# Mutating a nanobody against a DUF7674 protein

The target is a DUF7674 domain-containing protein from Sphingobacteriaceae.

Target sequence: MNKINQDEIPDIISAEIPEIKREISELSRENLAGALQVVVSYIRDRITVHEIAKVIYSISLVGWIYNCGNERVKDLIENLFVRSFNGMRKLCSQYEWGLIEKRIPIKLLTVYTKQQY

Starting nanobody, numbered sequentially along the chain: QVQLVESGGGSVQAGGSLRLSCAASGTTDDIYAMGWFRQAPGKEREGVAALKVLSGKTYYADSVKGRFTVSLDNAKNTVYLQMNSLKPEDTALYYCAAKSSFKGKLLSPSSYDYWGQGTQVTVSA

This is the structural model for those sequences.
């Protein structure tokens, strides 16, 4: 079921979010935490300029990586990326978070919900 | 595992239209792209149209641009191929396919992991 290797994740992110390609390229390929932190920073920046569609797409991409990744990739997404949802929420209006939350991929939303309890 | 079932094939005169459907079922949450391929007798399977599931971005073979449209209905897990202005050279067995890898060209058959059984399209002069 693991359809991607961990060292392919920077390429995936660069291909699908080209705006951060340079910043991703500056990381070592094994620095998956760093790559996910760049995506989190990108999402925060998009929220502050109200580009909610780009936020939703970026979260959906990480959800796809989650589905395709091994347990180490899944653990990293759960403990870094999903853990940052509360910080993203604080930057949103109530309306904006409503739009984002209803489009969070179900597996990430399940993790997020469990983390609140 | 993904199961793909095509429908909508048939016979039509040149200039006519057909709409193919492909219902996807099973574990579809890791699918990166879906595509339509075709194979005429004695020829190799070739890419016709493809769609990235997350973005909705579409890709077409040059021979079908402007005539064919690929689309996705997420609620039904169904991808469609609307074929307009059909020509005799469009006659082929049409396959729906899905890929879980981001690598490879979207119109390359070797990039795809899951395949339907195919539906025949016949366009008479």
């Amino acid at each position: 079921m693991n359809k991607i290797n961990q060292d392919e994740i920077p390429d995936i992110i660069s291909a699908e979010i080209p705006e951060i390609k340079r910043e991703i390229s500056e990381l070592s390929r094994e620095n998956l935490a760093g790559a996910l932190q760049v995506v989190v920073s990108y999402i925060r920046d998009r929220i502050t300029v109200h580009e909610i569609a780009k936020v939703i797409y970026s979260i959906s991409l990480v959800g796809w990586i989650y589905n395709c990744g091994n347990e180490r990739v899944k653990d990293l997404i759960e403990n870094l990326f999903v853990r940052s949802f509360n910080g993203m929420r604080k930057l949103c209006s109530q309306y904006e978070w409503g739009l984002i939350e209803k489009r969070i991929p179900i597996k990430l939303l399940t993790v997020y919900t469990k983390q609140q309890y | 595992q993904v199961q793909l079932v095509e429908s909508g094939g048939g016979s039509v005169q040149a200039g006519g239209s057909l709409r193919l459907s492909c219902a996807a079922s099973g574990t579809t949450d890791d699918i990166y792209a879906m595509g339509w391929f075709r194979q005429a007798p004695g020829k190799e399977r070739e890419g016709v149209a493809a769609l990235k599931v997350l973005s909705g971005k579409t890709y077409y073979a040059d021979s079908v641009k402007g005539r064919f449209t690929v689309s996705l209905d997420n609620a039904k897990n169904t991808v469609y191929l609307q074929m307009n202005s059909l020509k005799p050279e469009d006659t082929a067995l049409y396959y729906c396919a899905a890929k879980s890898s981001f690598k490879g060209k979207l119109l390359s058959p070797s990039s795809y992991d899951y395949w339907g059984q195919g539906t025949q399209v016949t366009v008479s002069a």

All structures and binding effects described here are inferred by computation, not observed in experiments.

## D29->F and D30->I

In the nanobody's CDR1 loop, D29 forms a salt bridge with target K107, rests against N67 and hydrogen-bonds to it through the backbone. D30 makes a backbone hydrogen bond to target W64. Making both hydrophobic is predicted to weaken binding, so the starting design remains the current lead. The variant cannot be placed reliably on the target. Losing the charge that pairs with K107 is a plausible cause, but the two mutations cannot be judged separately here.

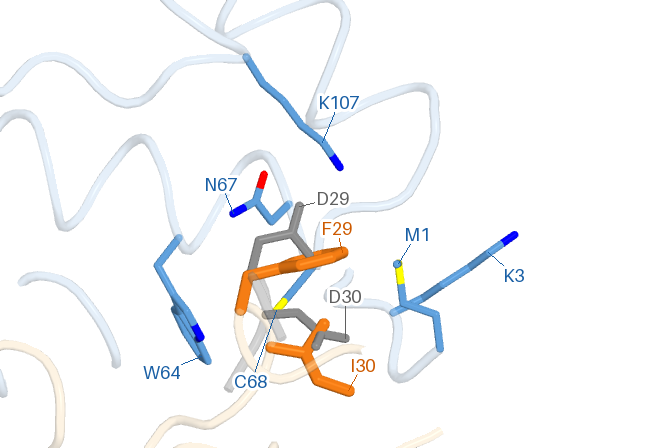
D29->F and D30->I near target W64, N67, C68 and K107, with old side chains in gray, new ones in orange and target residues in blue. These views use one predicted model apiece and draw its polar contacts as dashes; the text counts only contacts that most of the models share.

## L54->F

L54, in CDR2, lies against target S60, L61 and W64. With phenylalanine here, the design is expected to be a much stronger binder and becomes the current lead. The ring keeps those contacts and adds E16 and Y57, although binder S100 loses touch with target K3. A broad, flat side chain probably covers this partly aromatic helical surface more fully than leucine does.

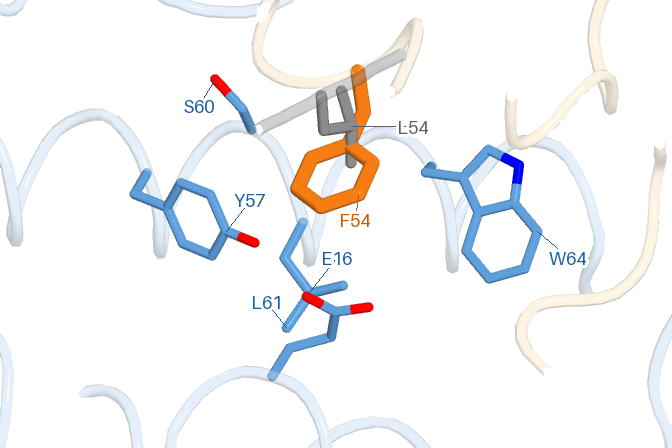
L54->F with target E16, Y57, S60, L61 and W64.

## F54->I

The binder's F54 now spans target E16, Y57, S60, L61 and W64. Swapping it for isoleucine is predicted to weaken binding sharply, and F54 stays. Isoleucine reaches Y57, L61 and W64 but misses E16 and S60, while binder D29 regains its packing against N67. Hydrophobicity alone seems insufficient without the ring's size and shape.

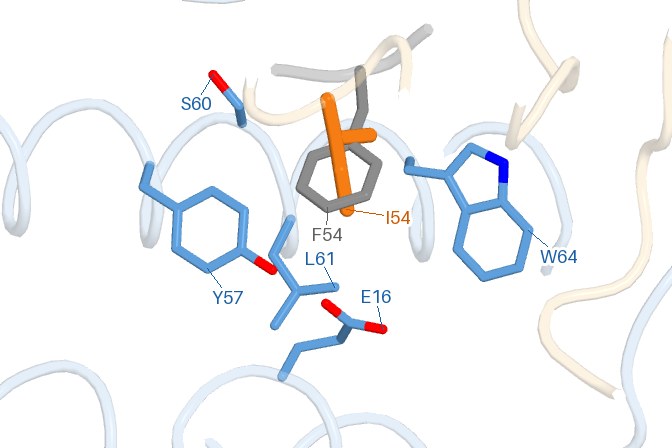
F54->I beside target E16, Y57, S60, L61 and W64.

## F54->D

Aspartate is next to replace the ring on that same patch. This design is expected to be a far weaker binder and is dropped. Its position on the target is uncertain, but a short, charged side chain would probably cover L61 and W64 poorly and could be repelled by target E16.

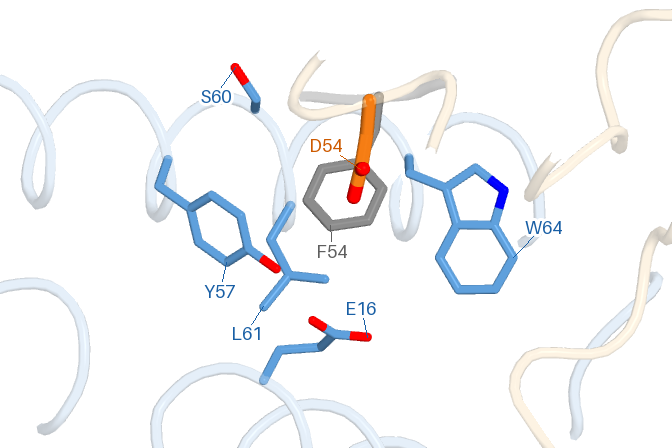
F54->D laid onto the earlier design's pose, with target E16, Y57, S60, L61 and W64.

## D29->Q and S55->L

Binder D29 holds target K107 by its charge and N67 by a backbone hydrogen bond, while S55 in CDR2 sits against target Y57. Together, these mutations are predicted to weaken binding greatly, and neither is kept. No dependable arrangement of the complex emerges. Glutamine cannot form the salt bridge and leucine needs more room than serine, so either could be responsible.

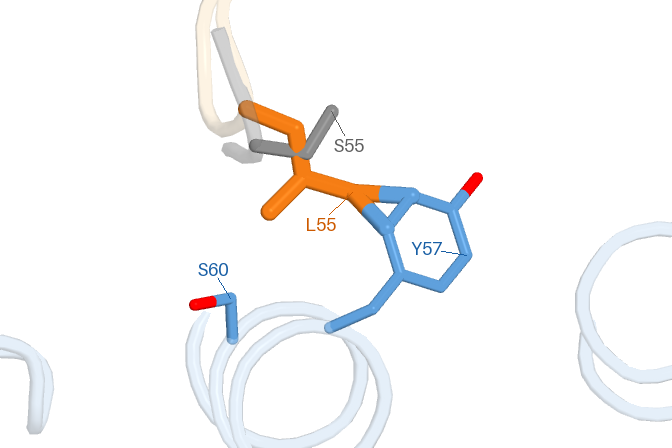
S55->L next to target Y57 and S60.

## S100->L and F102->M

In CDR3, S100 only grazes target W64, and F102 lies on target D11 and I12. The double mutant is expected to be a weaker binder, leaving the current lead in place. L100 makes no more of W64 than serine did. M102 keeps I12 but trades D11 for E16. A flexible chain may suit this helix less well than a rigid ring, though the leucine could also contribute.

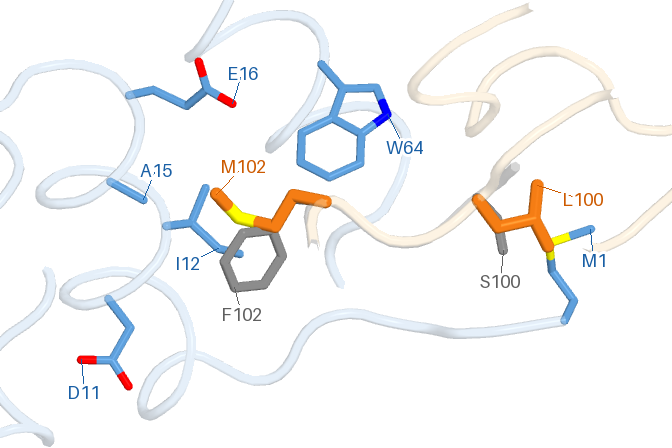
S100->L and F102->M with target D11, I12, A15, E16 and W64.

## Y32->M

CDR1's Y32 hydrogen-bonds to target E16 and nestles against both E16 and W64. Methionine in its place is predicted to weaken binding substantially, so tyrosine stays. M32 touches only W64 and has no hydroxyl to offer E16. Binder F54 and S55 also lose target Y57, and F102 loses D11, suggesting that the tyrosine helps seat the other loops.

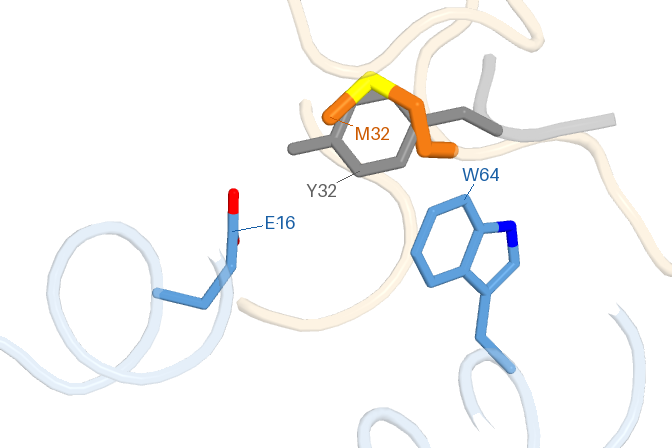
Y32->M with target E16 and W64.

## S100->Y and K103->R

Binder S100 makes only glancing contact with target W64, and K103, also in CDR3, forms a salt bridge with target E8. This pair of mutations is predicted to strengthen binding greatly, and both enter the current lead. Y100 reaches N2, in a loop at the target's N-terminus, while R103 bridges to both E8 and D11. Tyrosine's length and arginine's broad charged tip may each help, but their shares are unknown.

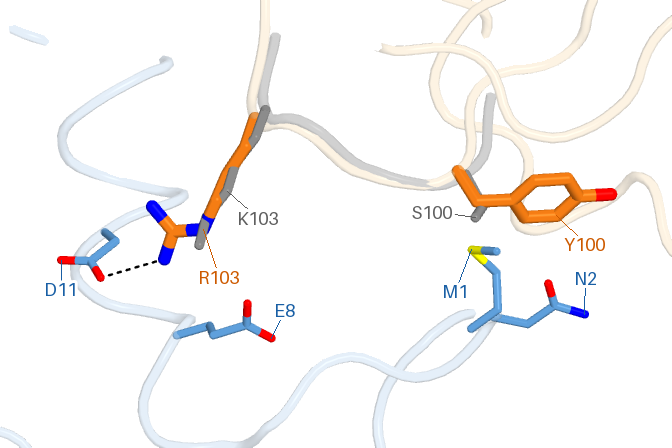
S100->Y and K103->R with target M1, N2, E8 and D11.

## L106->M

L106 in CDR3 has no lasting contact with the target. Methionine is predicted to leave binding essentially unchanged and is not adopted. It finds no stable partner either. Binder R103 loses its salt bridge to target E8, which hints that this particular pairing is dispensable.

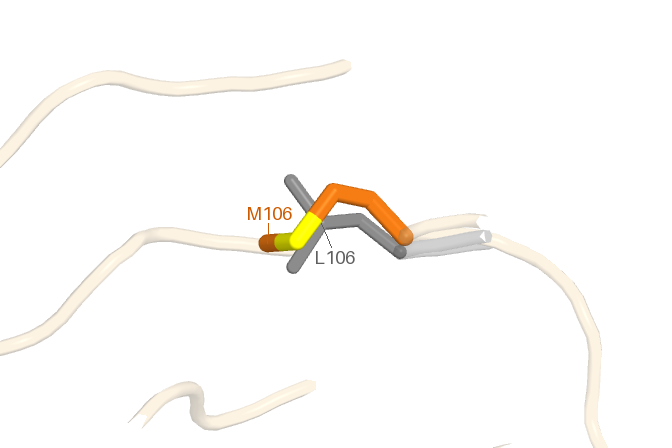
L106->M, with no target residue close enough to be drawn.

## D30->N and F54->L

Binder D30 hydrogen-bonds through its backbone to target W64, and F54 covers the patch formed by E16, Y57, S60, L61 and W64. The resulting design is expected to be a much weaker binder and is set aside.

N30 keeps the hydrogen bond and adds contact with target N67 and C68, but L54 falls short of E16. Also gone are binder I31's backbone hydrogen bond to W64, K52's hydrogen bond to Y57 and F102's contact with A15. Given the earlier comparison of leucine and phenylalanine, removing the ring is the likelier cause.

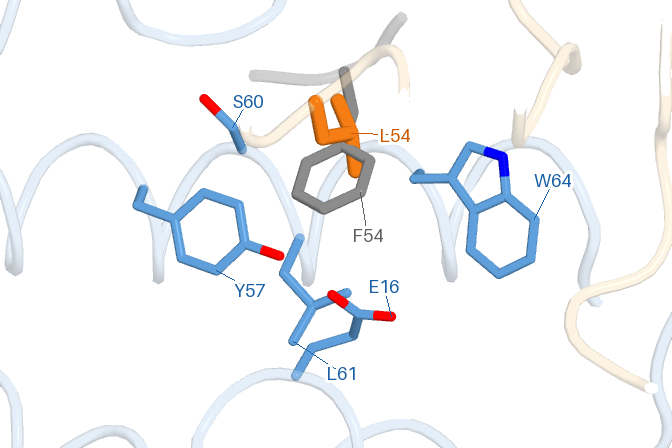
F54->L among target E16, Y57, S60, L61 and W64.

## D30->I and K57->S

Binder D30 again starts with its backbone bond to target W64, while K57 in CDR2 has no consistent partner. Changing both is predicted to strengthen binding, and this design takes over as the current lead.

I30 preserves the backbone bond and settles against target N67 and C68. Binder S57 just brushes target Y57. The added nonpolar packing may help, although the serine's contribution cannot be separated from it. I30 also appeared in the first design, so the predicted loss there may have owed more to D29->F.

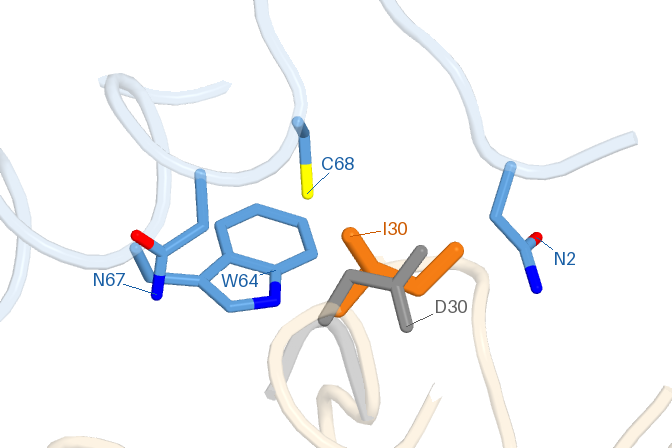
D30->I with target N2, W64, N67 and C68.

## Y32->P and S101->V

Binder Y32 lies against target E16 and W64 and hydrogen-bonds to E16, whereas S101 in CDR3 makes no persistent contact. This design is expected to be a far weaker binder, and both mutations are discarded. How it would sit on the target is unclear. Proline removes the aromatic ring and hydroxyl and may reshape CDR1. That fits the earlier result with methionine, though valine's effect is unknown.

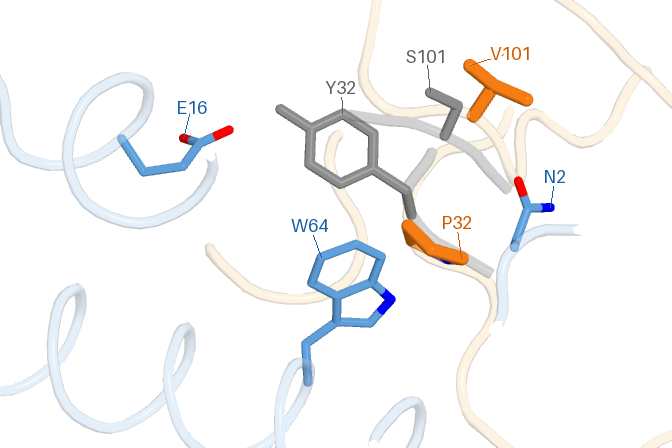
Y32->P and S101->V laid onto the earlier design's pose, with target N2, E16 and W64.

## S55->Q

The binder's small S55 rests against target Y57. Lengthening it to glutamine is predicted to weaken binding, so serine is retained. Q55 still touches Y57 and gains no new partner. The contacts alone do not explain the loss.

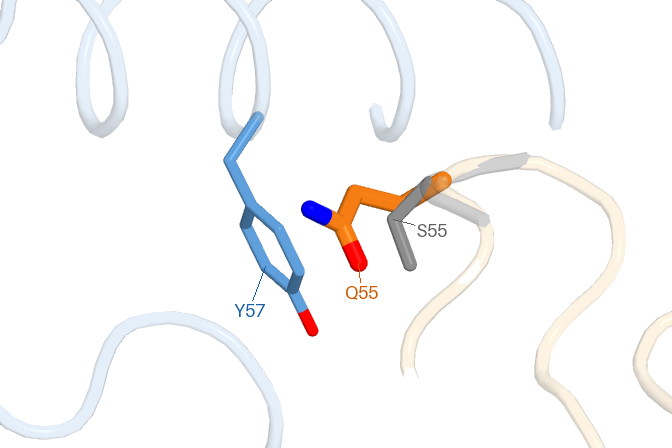
S55->Q beside target Y57.

## S57->R and Y100->A

Binder S57 lightly touches target Y57, and Y100 leans on target N2. Mutating the two is predicted to weaken binding considerably, and the current lead stands. R57 finds no steady partner, and A100 loses N2 and only skims W64. Binder I30 also loses N67, while the hydrogen bonds from I31 to W64 and from K52 to target Y57 disappear. Tyrosine may help hold the nanobody in position, but the long, positive side chain at binder position 57 could share the blame.

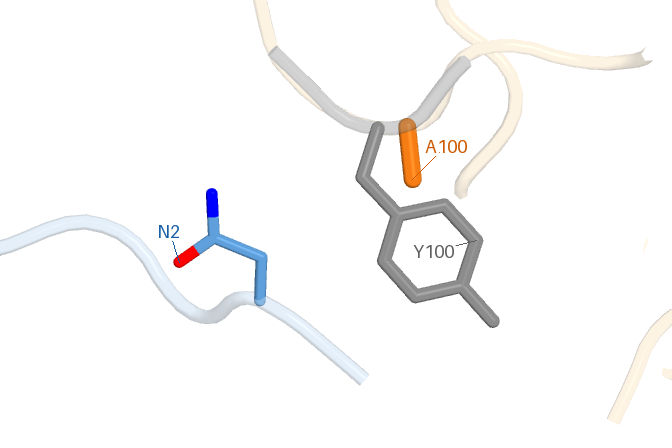
Y100->A near target N2.

## S55->L

Leucine now replaces binder S55, the neighbor of target Y57, with no accompanying mutation. The design is expected to be a much weaker binder and is not carried forward.

L55 itself touches more of the target: E16, Y57, S60 and L61. But binder F54 loses E16 and Y57, and K52 loses its hydrogen bond to Y57. Leucine appears to compete for the surface the ring occupies, so one residue's extra contacts come at its neighbors' expense.

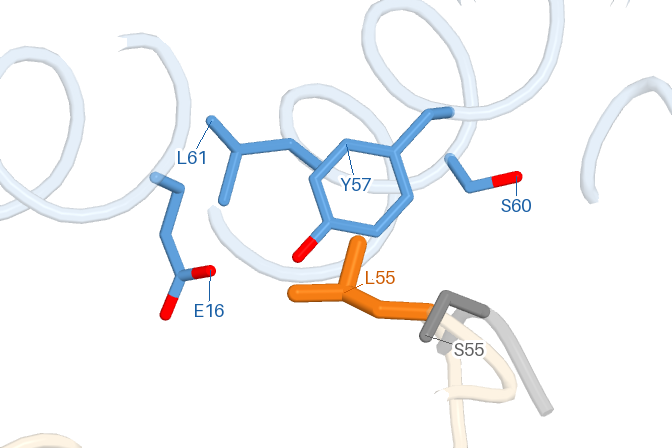
S55->L with target E16, Y57, S60 and L61.

## S55->D and F102->I

Binder S55 contacts target Y57, and F102 lies across target D11, I12 and A15. These mutations are predicted to weaken binding markedly, and neither is adopted. D55 still meets Y57. I102 keeps I12 and picks up W64 but gives up D11 and A15, and binder R103 loses its salt bridge to D11. As with methionine, losing the ring may loosen CDR3's hold on this helix, though the new charge at position 55 could matter too.

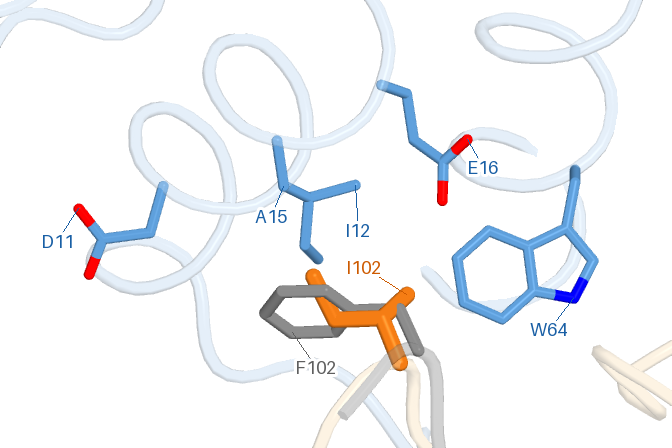
F102->I with target D11, I12, A15, E16 and W64.

## What this target wants from a binder

The best design carries D30->I, L54->F, K57->S, S100->Y and K103->R. It is expected to be a far stronger binder than the starting nanobody, and its interface is modeled with confidence.

Final sequence: QVQLVESGGGSVQAGGSLRLSCAASGTTDIIYAMGWFRQAPGKEREGVAALKVFSGSTYYADSVKGRFTVSLDNAKNTVYLQMNSLKPEDTALYYCAAKYSFRGKLLSPSSYDYWGQGTQVTVSA

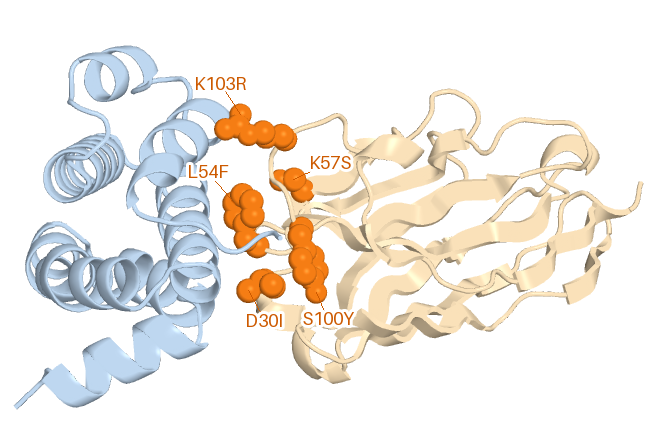
The final complex, with the target in pale blue, the binder in pale orange and side chains that differ from the start as orange spheres.

The predictions favor aromatic side chains around target E16 and W64. The clearest cases are binder F54, which also covers Y57, S60 and L61, and Y32, which adds a hydrogen bond to E16. With evidence only from paired mutations, they also favor F102 on target D11, I12 and A15, Y100 against N2, and I30 against N67 and C68 alongside serine at binder position 57.

Complementary charges accompany this packing: binder D29 pairs with target K107, K52 with E16, and R103 with D11. The backbones of binder residues 29 to 31 add hydrogen bonds to target N67 and W64.

The predictions argue against replacing the rings at binder positions 32 and 54 with nonaromatic side chains, and against enlarging S55, especially to leucine. Removing D29's charge or F102's ring also looks unfavorable, although neither change was tested alone.